Designing a minibinder against GrpE

The target is protein GrpE from a Gammaproteobacteria bacterium.

Target sequence: MANQETPVEDDLSPDAEALAGAEEMPDHDPDQLLLDLQDAKAKADEHWNQCLRLQAEMDNLRKRSERDLANAHKFALEKFAEGLLPVLDSLEMGLSHGKEEGAELAKLLEGTELTLKQLSQVMSKFGVQAIDPVGQPFNPEFHEAMVMQPAPEGMDSNTVMTVFQKGYTLNGRLVRPAKVIVAQ

Starting binder sequence: DDDDDEDELIEALIEIFERIASFARKVLTSKTSSGKTAEVADSYKAAAEIMRAAILEFLRRRRRR

Co-folded model of the target and the binder:
Amino acid sequence: MANQETPVEDDLSPDAEALAGAEEMPDHDPDQLLLDLQDAKAKADEHWNQCLRLQAEMDNLRKRSERDLANAHKFALEKFAEGLLPVLDSLEMGLSHGKEEGAELAKLLEGTELTLKQLSQVMSKFGVQAIDPVGQPFNPEFHEAMVMQPAPEGMDSNTVMTVFQKGYTLNGRLVRPAKVIVAQ
Amino acid sequence: DDDDDEDELIEALIEIFERIASFARKVLTSKTSSGKTAEVADSYKAAAEIMRAAILEFLRRRRRR
Repeated sequence: MANQETPVEDDLSPDAEALAGAEEMPDHDPDQLLLDLQDAKAKADEHWNQCLRLQAEMDNLRKRSERDLANAHKFALEKFAEGLLPVLDSLEMGLSHGKEEGAELAKLLEGTELTLKQLSQVMSKFGVQAIDPVGQPFNPEFHEAMVMQPAPEGMDSNTVMTVFQKGYTLNGRLVRPAKVIVAQ
Repeated sequence: DDDDDEDELIEALIEIFERIASFARKVLTSKTSSGKTAEVADSYKAAAEIMRAAILEFLRRRRRR
């Protein structure tokens, strides 16, 4: 219990006796006691409502803090995944060169194809999806046109002819657009 | 739970790194004398180096948390 010093109560005996004489009737006055009770109940209700509001605000802050922490962790994982995209590119380049060279080197690289699939599967578990839009309409939201070339016979204009470099999304968000050659 | 997911990711990436490094060594020590052999080996070395650097940076950040 903290005894707060009130500014005028310590030495109010002469003035307090005169005021207490006038105030003593309110202590026995039933109408004043009812007003005091109503005021006390109103303040209690007001404080209760403040407690409920503060508790709701604290709960909302906790939920937002938990969401923000999860989002920050997700972004850190996203930056890590973005840094691994050159690994996918290098494995695909080595596999492509090896297939051009013949059966002996291709056999050495057969395990490389499995390893690339395994890396892609690991990345997919964390939300990474490839953008490889050969034969699809050019979409500037997900594709970056490096070169426009005349459309071959039978191909509609504005179609992706070749994917120079695969793009990727992470949890639906674009990380890197596919770099493509587009039919004019 | 988030730490468990990160441990699973790191273990998988270390396995993949070791396989990539093994492929680079296999290509470099093969008796195949193709002009593309050096390019394939260089690609896999680059992939391994990038992977190793990424894993080490990820582990470094975990220790600072």

All structures and binding effects described here are computed, not measured.

1. The first trial changes K to R at binder position 36, giving a predicted tighter binder than the parent sequence. In this loop, K36 simply rests against target E101, whereas R36 forms salt bridges with target E100 and E101 and reaches H97. The broad guanidinium group probably spans the acidic pair better. The change is carried forward.

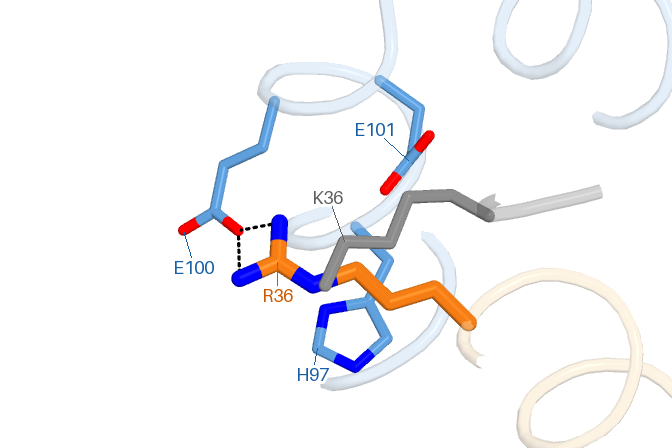
K to R at position 36 beside target H97, E100 and E101, with the old side chain gray, the new one orange and target residues blue. These views use one predicted model apiece and draw its polar contacts as dashes; some don't hold up in repeat predictions, and the text doesn't count them.

2. With Y to F at position 44, predicted affinity falls far below that of the parent sequence. Y44, on the second helix, lies against target S90, L91, G94 and L109; the variant cannot be placed reliably. Only a hydroxyl is removed, and its hydrogen bond to target T112 in the starting design, though not seen in this parent, may explain its importance. Y44 stays.

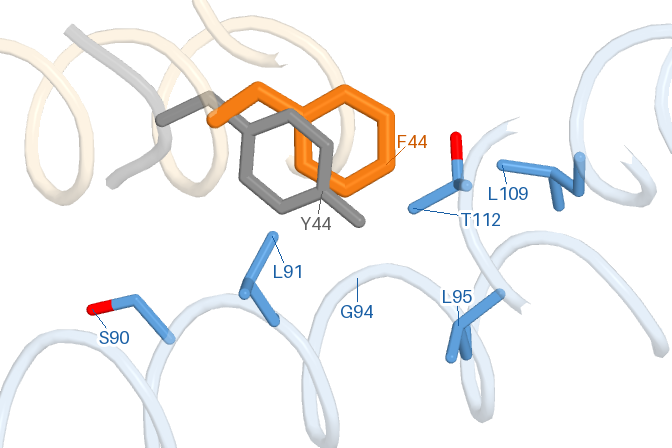
Y to F at position 44, with target S90, L91, G94, L95, L109 and T112.

3. Modelled binding after I to Q at position 50 is worse than that of the parent sequence. I50, on the second helix, makes a nonpolar contact with target V87. Q50 instead meets target P86 and hydrogen-bonds to S90 and the V87 backbone. Here those bonds apparently fail to repay the lost hydrophobic contact, and the change is dropped.

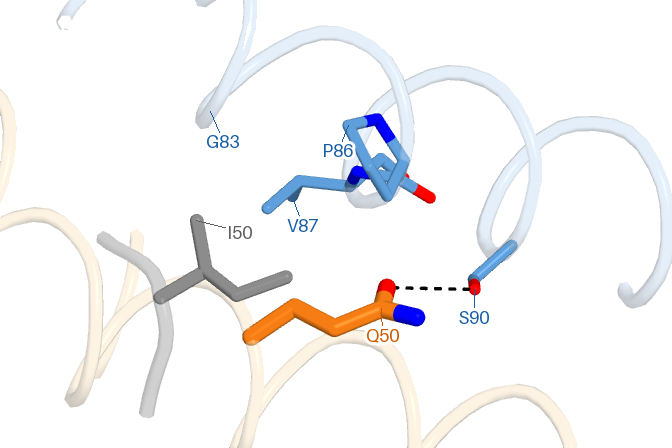
I to Q at position 50, with target G83, P86, V87 and S90.

4. Following L to M at position 13 and F to L at position 23, both on the first helix, the complex is predicted to be more stable. M13 keeps leucine's contacts with target F80, L84 and V122 and adds L119, plausibly because its longer, flexible chain fits this hydrophobic patch. L23 only grazes target G111, T112 and T115, where the ring sat firmly. The contacts point toward methionine, but neither change is isolated. Both are kept.

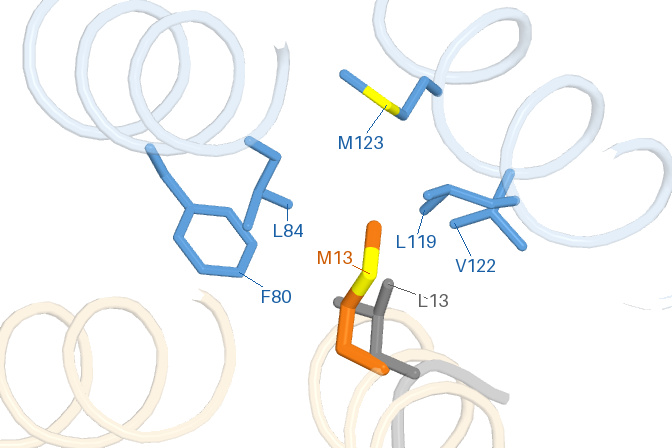
L to M at position 13, with target F80, L84, L119, V122 and M123.

5. Pairing I to V at position 10 with L to S at position 23 brings a predicted loss of affinity. Position 10 makes no lasting target contact with either residue. S23 replaces leucine's light contacts with a hydrogen bond to target T112. Lost nonpolar bulk may be the cost, though both new residues also favor a helix less. Neither is kept.

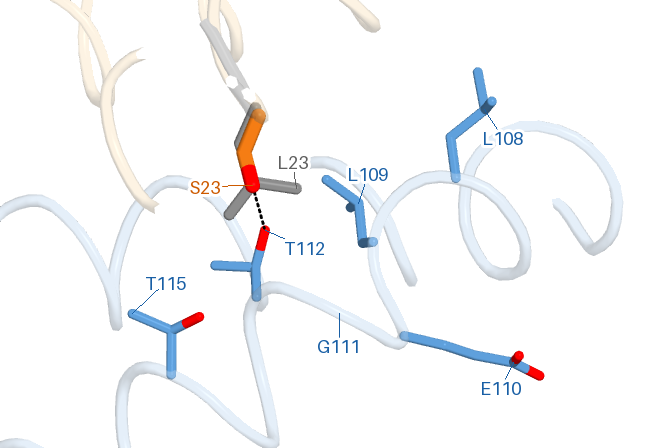
L to S at position 23, with target L108 through T112 and T115.

6. This trial changes E to L at position 6 and S to G at position 33, and the result is a much looser predicted binder. E6, early in the first helix, hydrogen-bonds to target H73; leucine cannot, and lies against target L77 instead. In the loop, glycine gives up serine's faint contact with target E104. A lost polar anchor and a floppier loop could both contribute, and both changes are discarded.

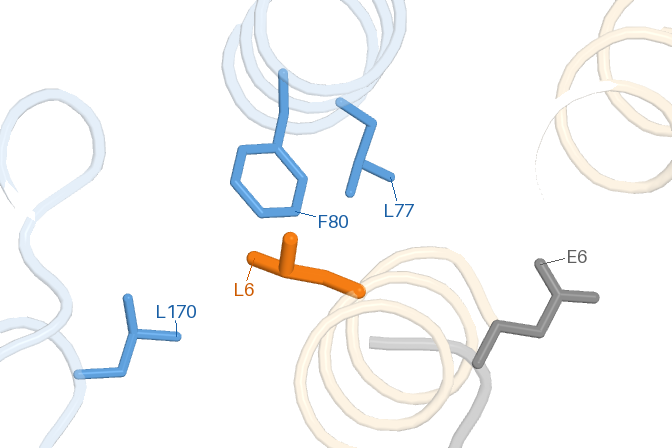
E to L at position 6, with the old binder laid onto the new pose and target L77, F80 and L170 drawn.

7. With K to Q at position 45 and M to L at position 51, both on the second helix, computed affinity decreases. Position 45 stays clear of the target. M51 reaches target L84 and V87, while the shorter, branched leucine holds only V87. Reduced reach is a likely cause, although binder E6 also loses its bond to target H73. The parent sequence stands.

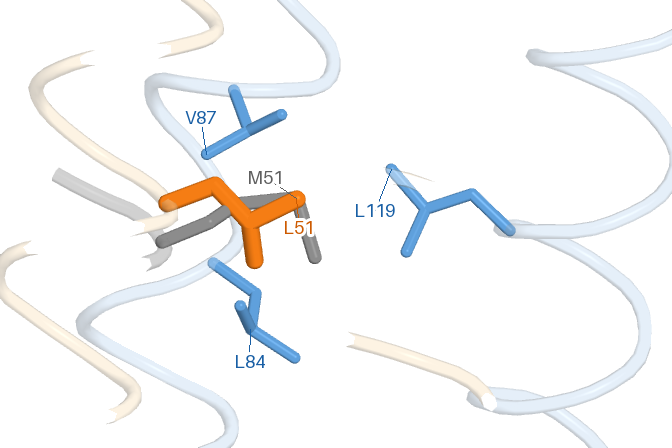
M to L at position 51, with target L84, V87 and L119.

8. Predicted binding after S to V at position 30 and I to Q at position 50 is better than that of the parent sequence. In the loop, S30 touches target L108, while V30 settles against target E104 and L105, and nearby binder T32 gains a hydrogen bond to target E101. Q50 again trades target V87 for P86 and a bond to S90. Since glutamine alone did worse in trial 3, valine's nonpolar surface is the likelier benefit, but the parent has changed since then. Both are carried forward.

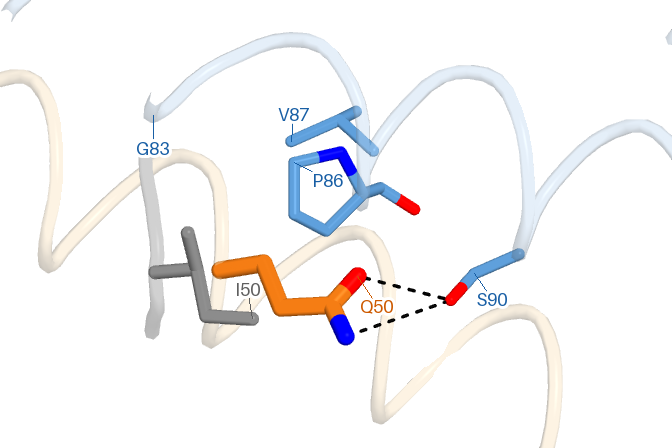
I to Q at position 50, with target G83, P86, V87 and S90.

9. Following D to S at position 2 and E to Q at position 39, the modelled complex is less stable. At the start of the first helix, serine retains little of aspartate's contact with target H73, and binder R65 loses its hydrogen bond to that histidine. Q39, on the second helix, sits closer against target H97. Weaker engagement of H73, or the removal of negative charge, may outweigh this. Neither change is kept.

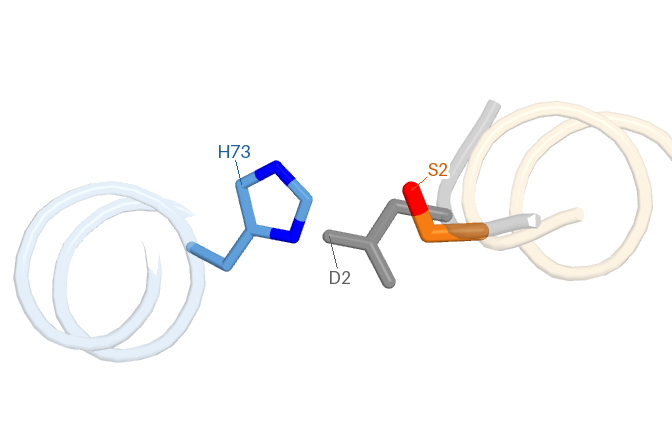
D to S at position 2, with target H73.

10. Changing S to Y at position 43 leaves predicted affinity about level. Serine, on the second helix, skims target S90, M93, G94 and H97, and tyrosine lies firmly against M93, G94 and H97. Lost contacts at binder L23, T32 and R36 may cancel the added surface. S43 stays.

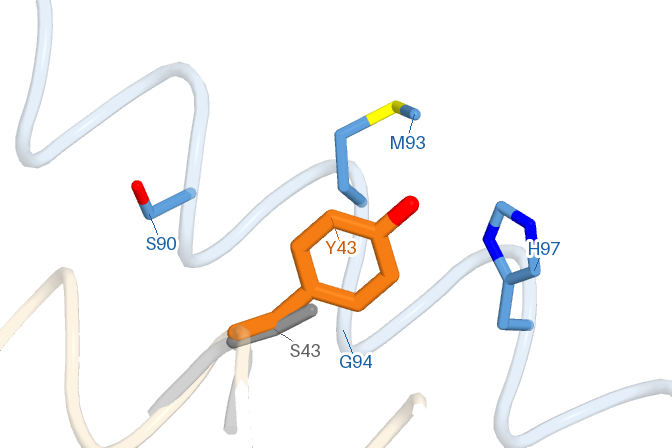
S to Y at position 43, with target S90, M93, G94 and H97.

11. The changes here are S to T at position 33 and T to S at position 37, yielding a looser predicted binder. Loop residue 33 goes from brushing target E104 to a backbone hydrogen bond with it, while residue 37, opening the second helix, loses its slight contact with target E101. These small shifts do not explain the outcome. Both changes are dropped.

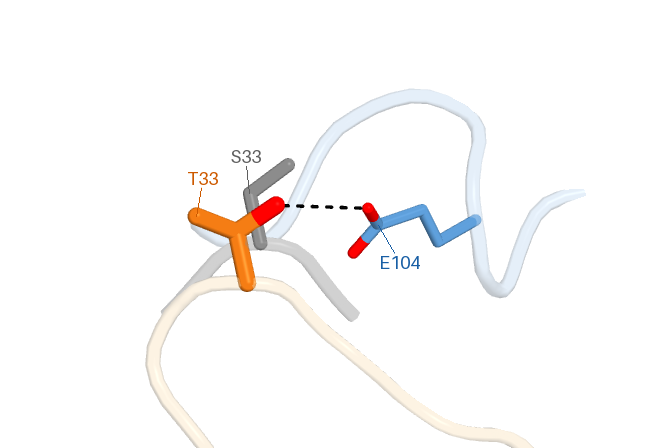
S to T at position 33, with target E104.

12. With L to F at position 23 and R to V at position 61, computed affinity roughly matches that of the parent sequence. F23 keeps leucine's contacts with target L108, G111 and T112 and adds T115. Late in the second helix, R61 lies along target K79, whereas the short valine only grazes A76. The effects may cancel or both be small, and neither change is adopted.

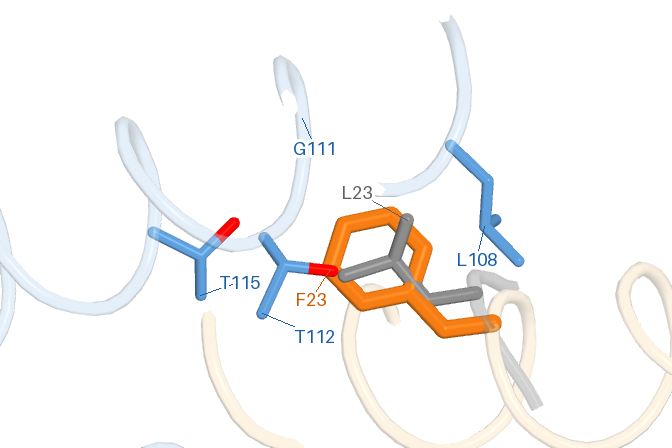
L to F at position 23, with target L108, G111, T112 and T115.

13. Modelled binding after I to S at position 20 and A to H at position 46 is worse. I20, on the first helix, rests on target L91, which serine hardly reaches. Position 46, on the second helix, remains at the fringe of target S90. Binder M13 also loses target L119 and V122, so a small polar residue at 20 probably loosens the hydrophobic seam. The parent sequence stands.

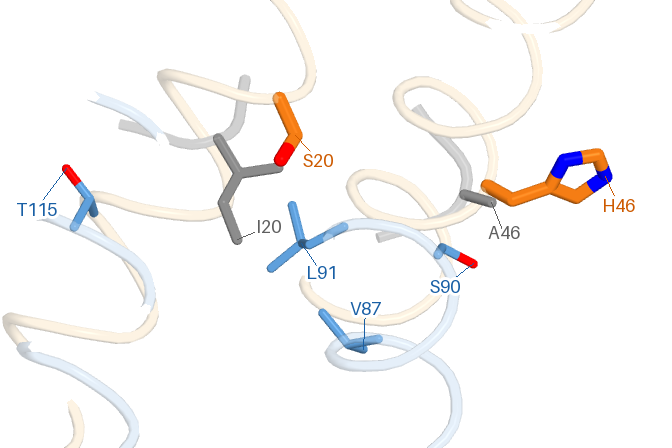
I to S at position 20 and A to H at position 46, with target V87, S90, L91 and T115.

14. Following R to Q at position 19 and A to S at position 47, the predicted complex is far less stable. On the first helix, Q19 preserves arginine's hydrogen bond to target Q118 and adds one to T115. On the second, A47 fits against target S90 and L91, while serine only skims V87 and S90. A hydroxyl may be unwelcome in this snug site, though losing arginine's charge could also matter. Both changes are rejected.

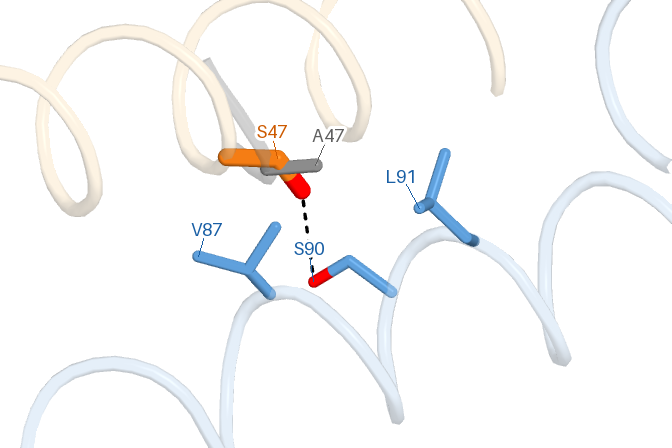
A to S at position 47, with target V87, S90 and L91.

15. Combining I to A at position 16 with L to F at position 23 gives a large predicted loss of affinity. On the first helix, I16 contacts target Q118 and L119, but alanine keeps only L119, and binder M13 slips off target L119 and V122. F23 exchanges target L108 for L109. Because F23 was tolerated in trial 12, a cavity at 16 is the likelier cause. Neither change is kept.

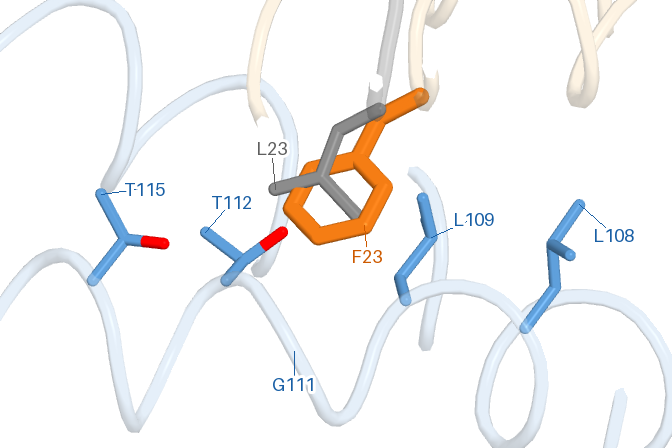
L to F at position 23, with target L108, L109, G111, T112 and T115.

16. This trial changes D to E at position 2 and L to I at position 9, and the binder is predicted to be about as tight as the parent sequence. E2 keeps both the charge and the contact with target H73. I9, on the first helix, retains target F126 but loses F80, while binder M13 picks up F126. Preserving each residue's character seems sufficient, and the parent sequence stays.

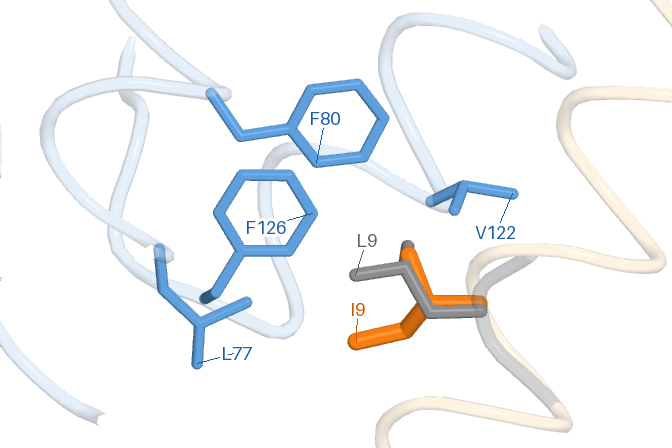
L to I at position 9, with target L77, F80, V122 and F126.

17. With E to D at position 6 and L to F at position 23, predicted affinity is essentially unchanged. D6 keeps the hydrogen bond to target H73, suggesting that the carboxylate matters more than chain length. F23 again adds target T115 with no evident benefit. Neither change is adopted.

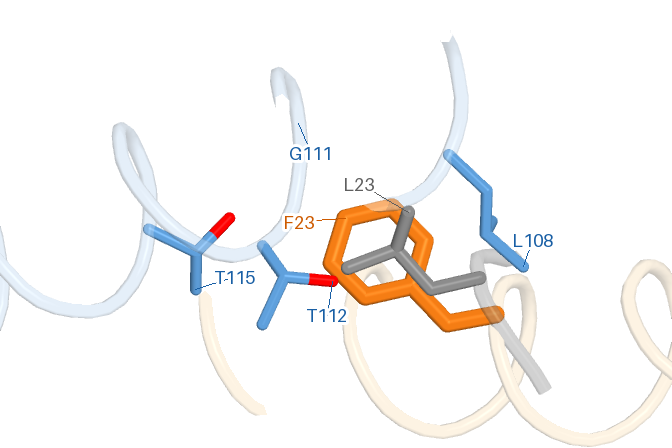
L to F at position 23, with target L108, G111, T112 and T115.

The best design comes from trial 8 and is predicted to bind far better than the start, with a confidently modelled interface. It carries M13, L23, V30, R36 and Q50.

Final sequence: DDDDDEDELIEAMIEIFERIASLARKVLTVKTSSGRTAEVADSYKAAAEQMRAAILEFLRRRRRR

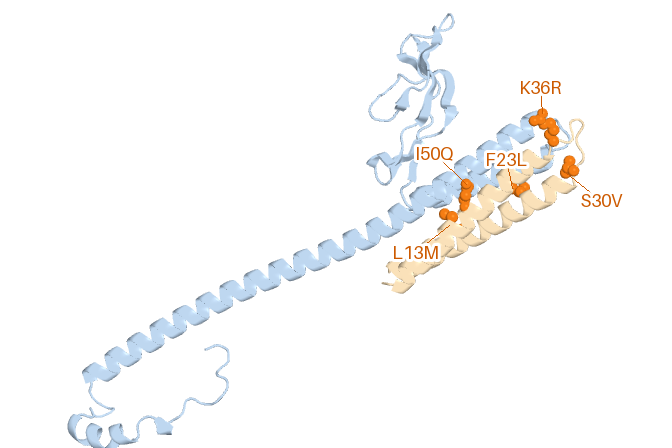
The final complex, with the target pale blue, the binder pale orange and side chains that differ from the start as orange spheres.

The predictions favor two helices laying nonpolar side chains along target F80, L84, V87, L91, L119 and V122, although most evidence comes from paired changes. On the binder, that means long, flexible methionines at 13 and 51, bulky isoleucines at 16 and 20, and a small alanine at 47. Position 9 accepts leucine or isoleucine, and position 23 leucine or phenylalanine. The clearest single preference is tyrosine at 44, hydrogen-bonded to target T112.

Around this core, the models favor acids at binder positions 2 and 6 facing target H73, arginine at 36 near target E101, and probably valine at 30 against target L105. Q50 is in the best design but has no demonstrated benefit of its own. The predictions argue against removing the Y44 hydroxyl, shrinking the core side chains, or making them polar, even when that adds a hydrogen bond.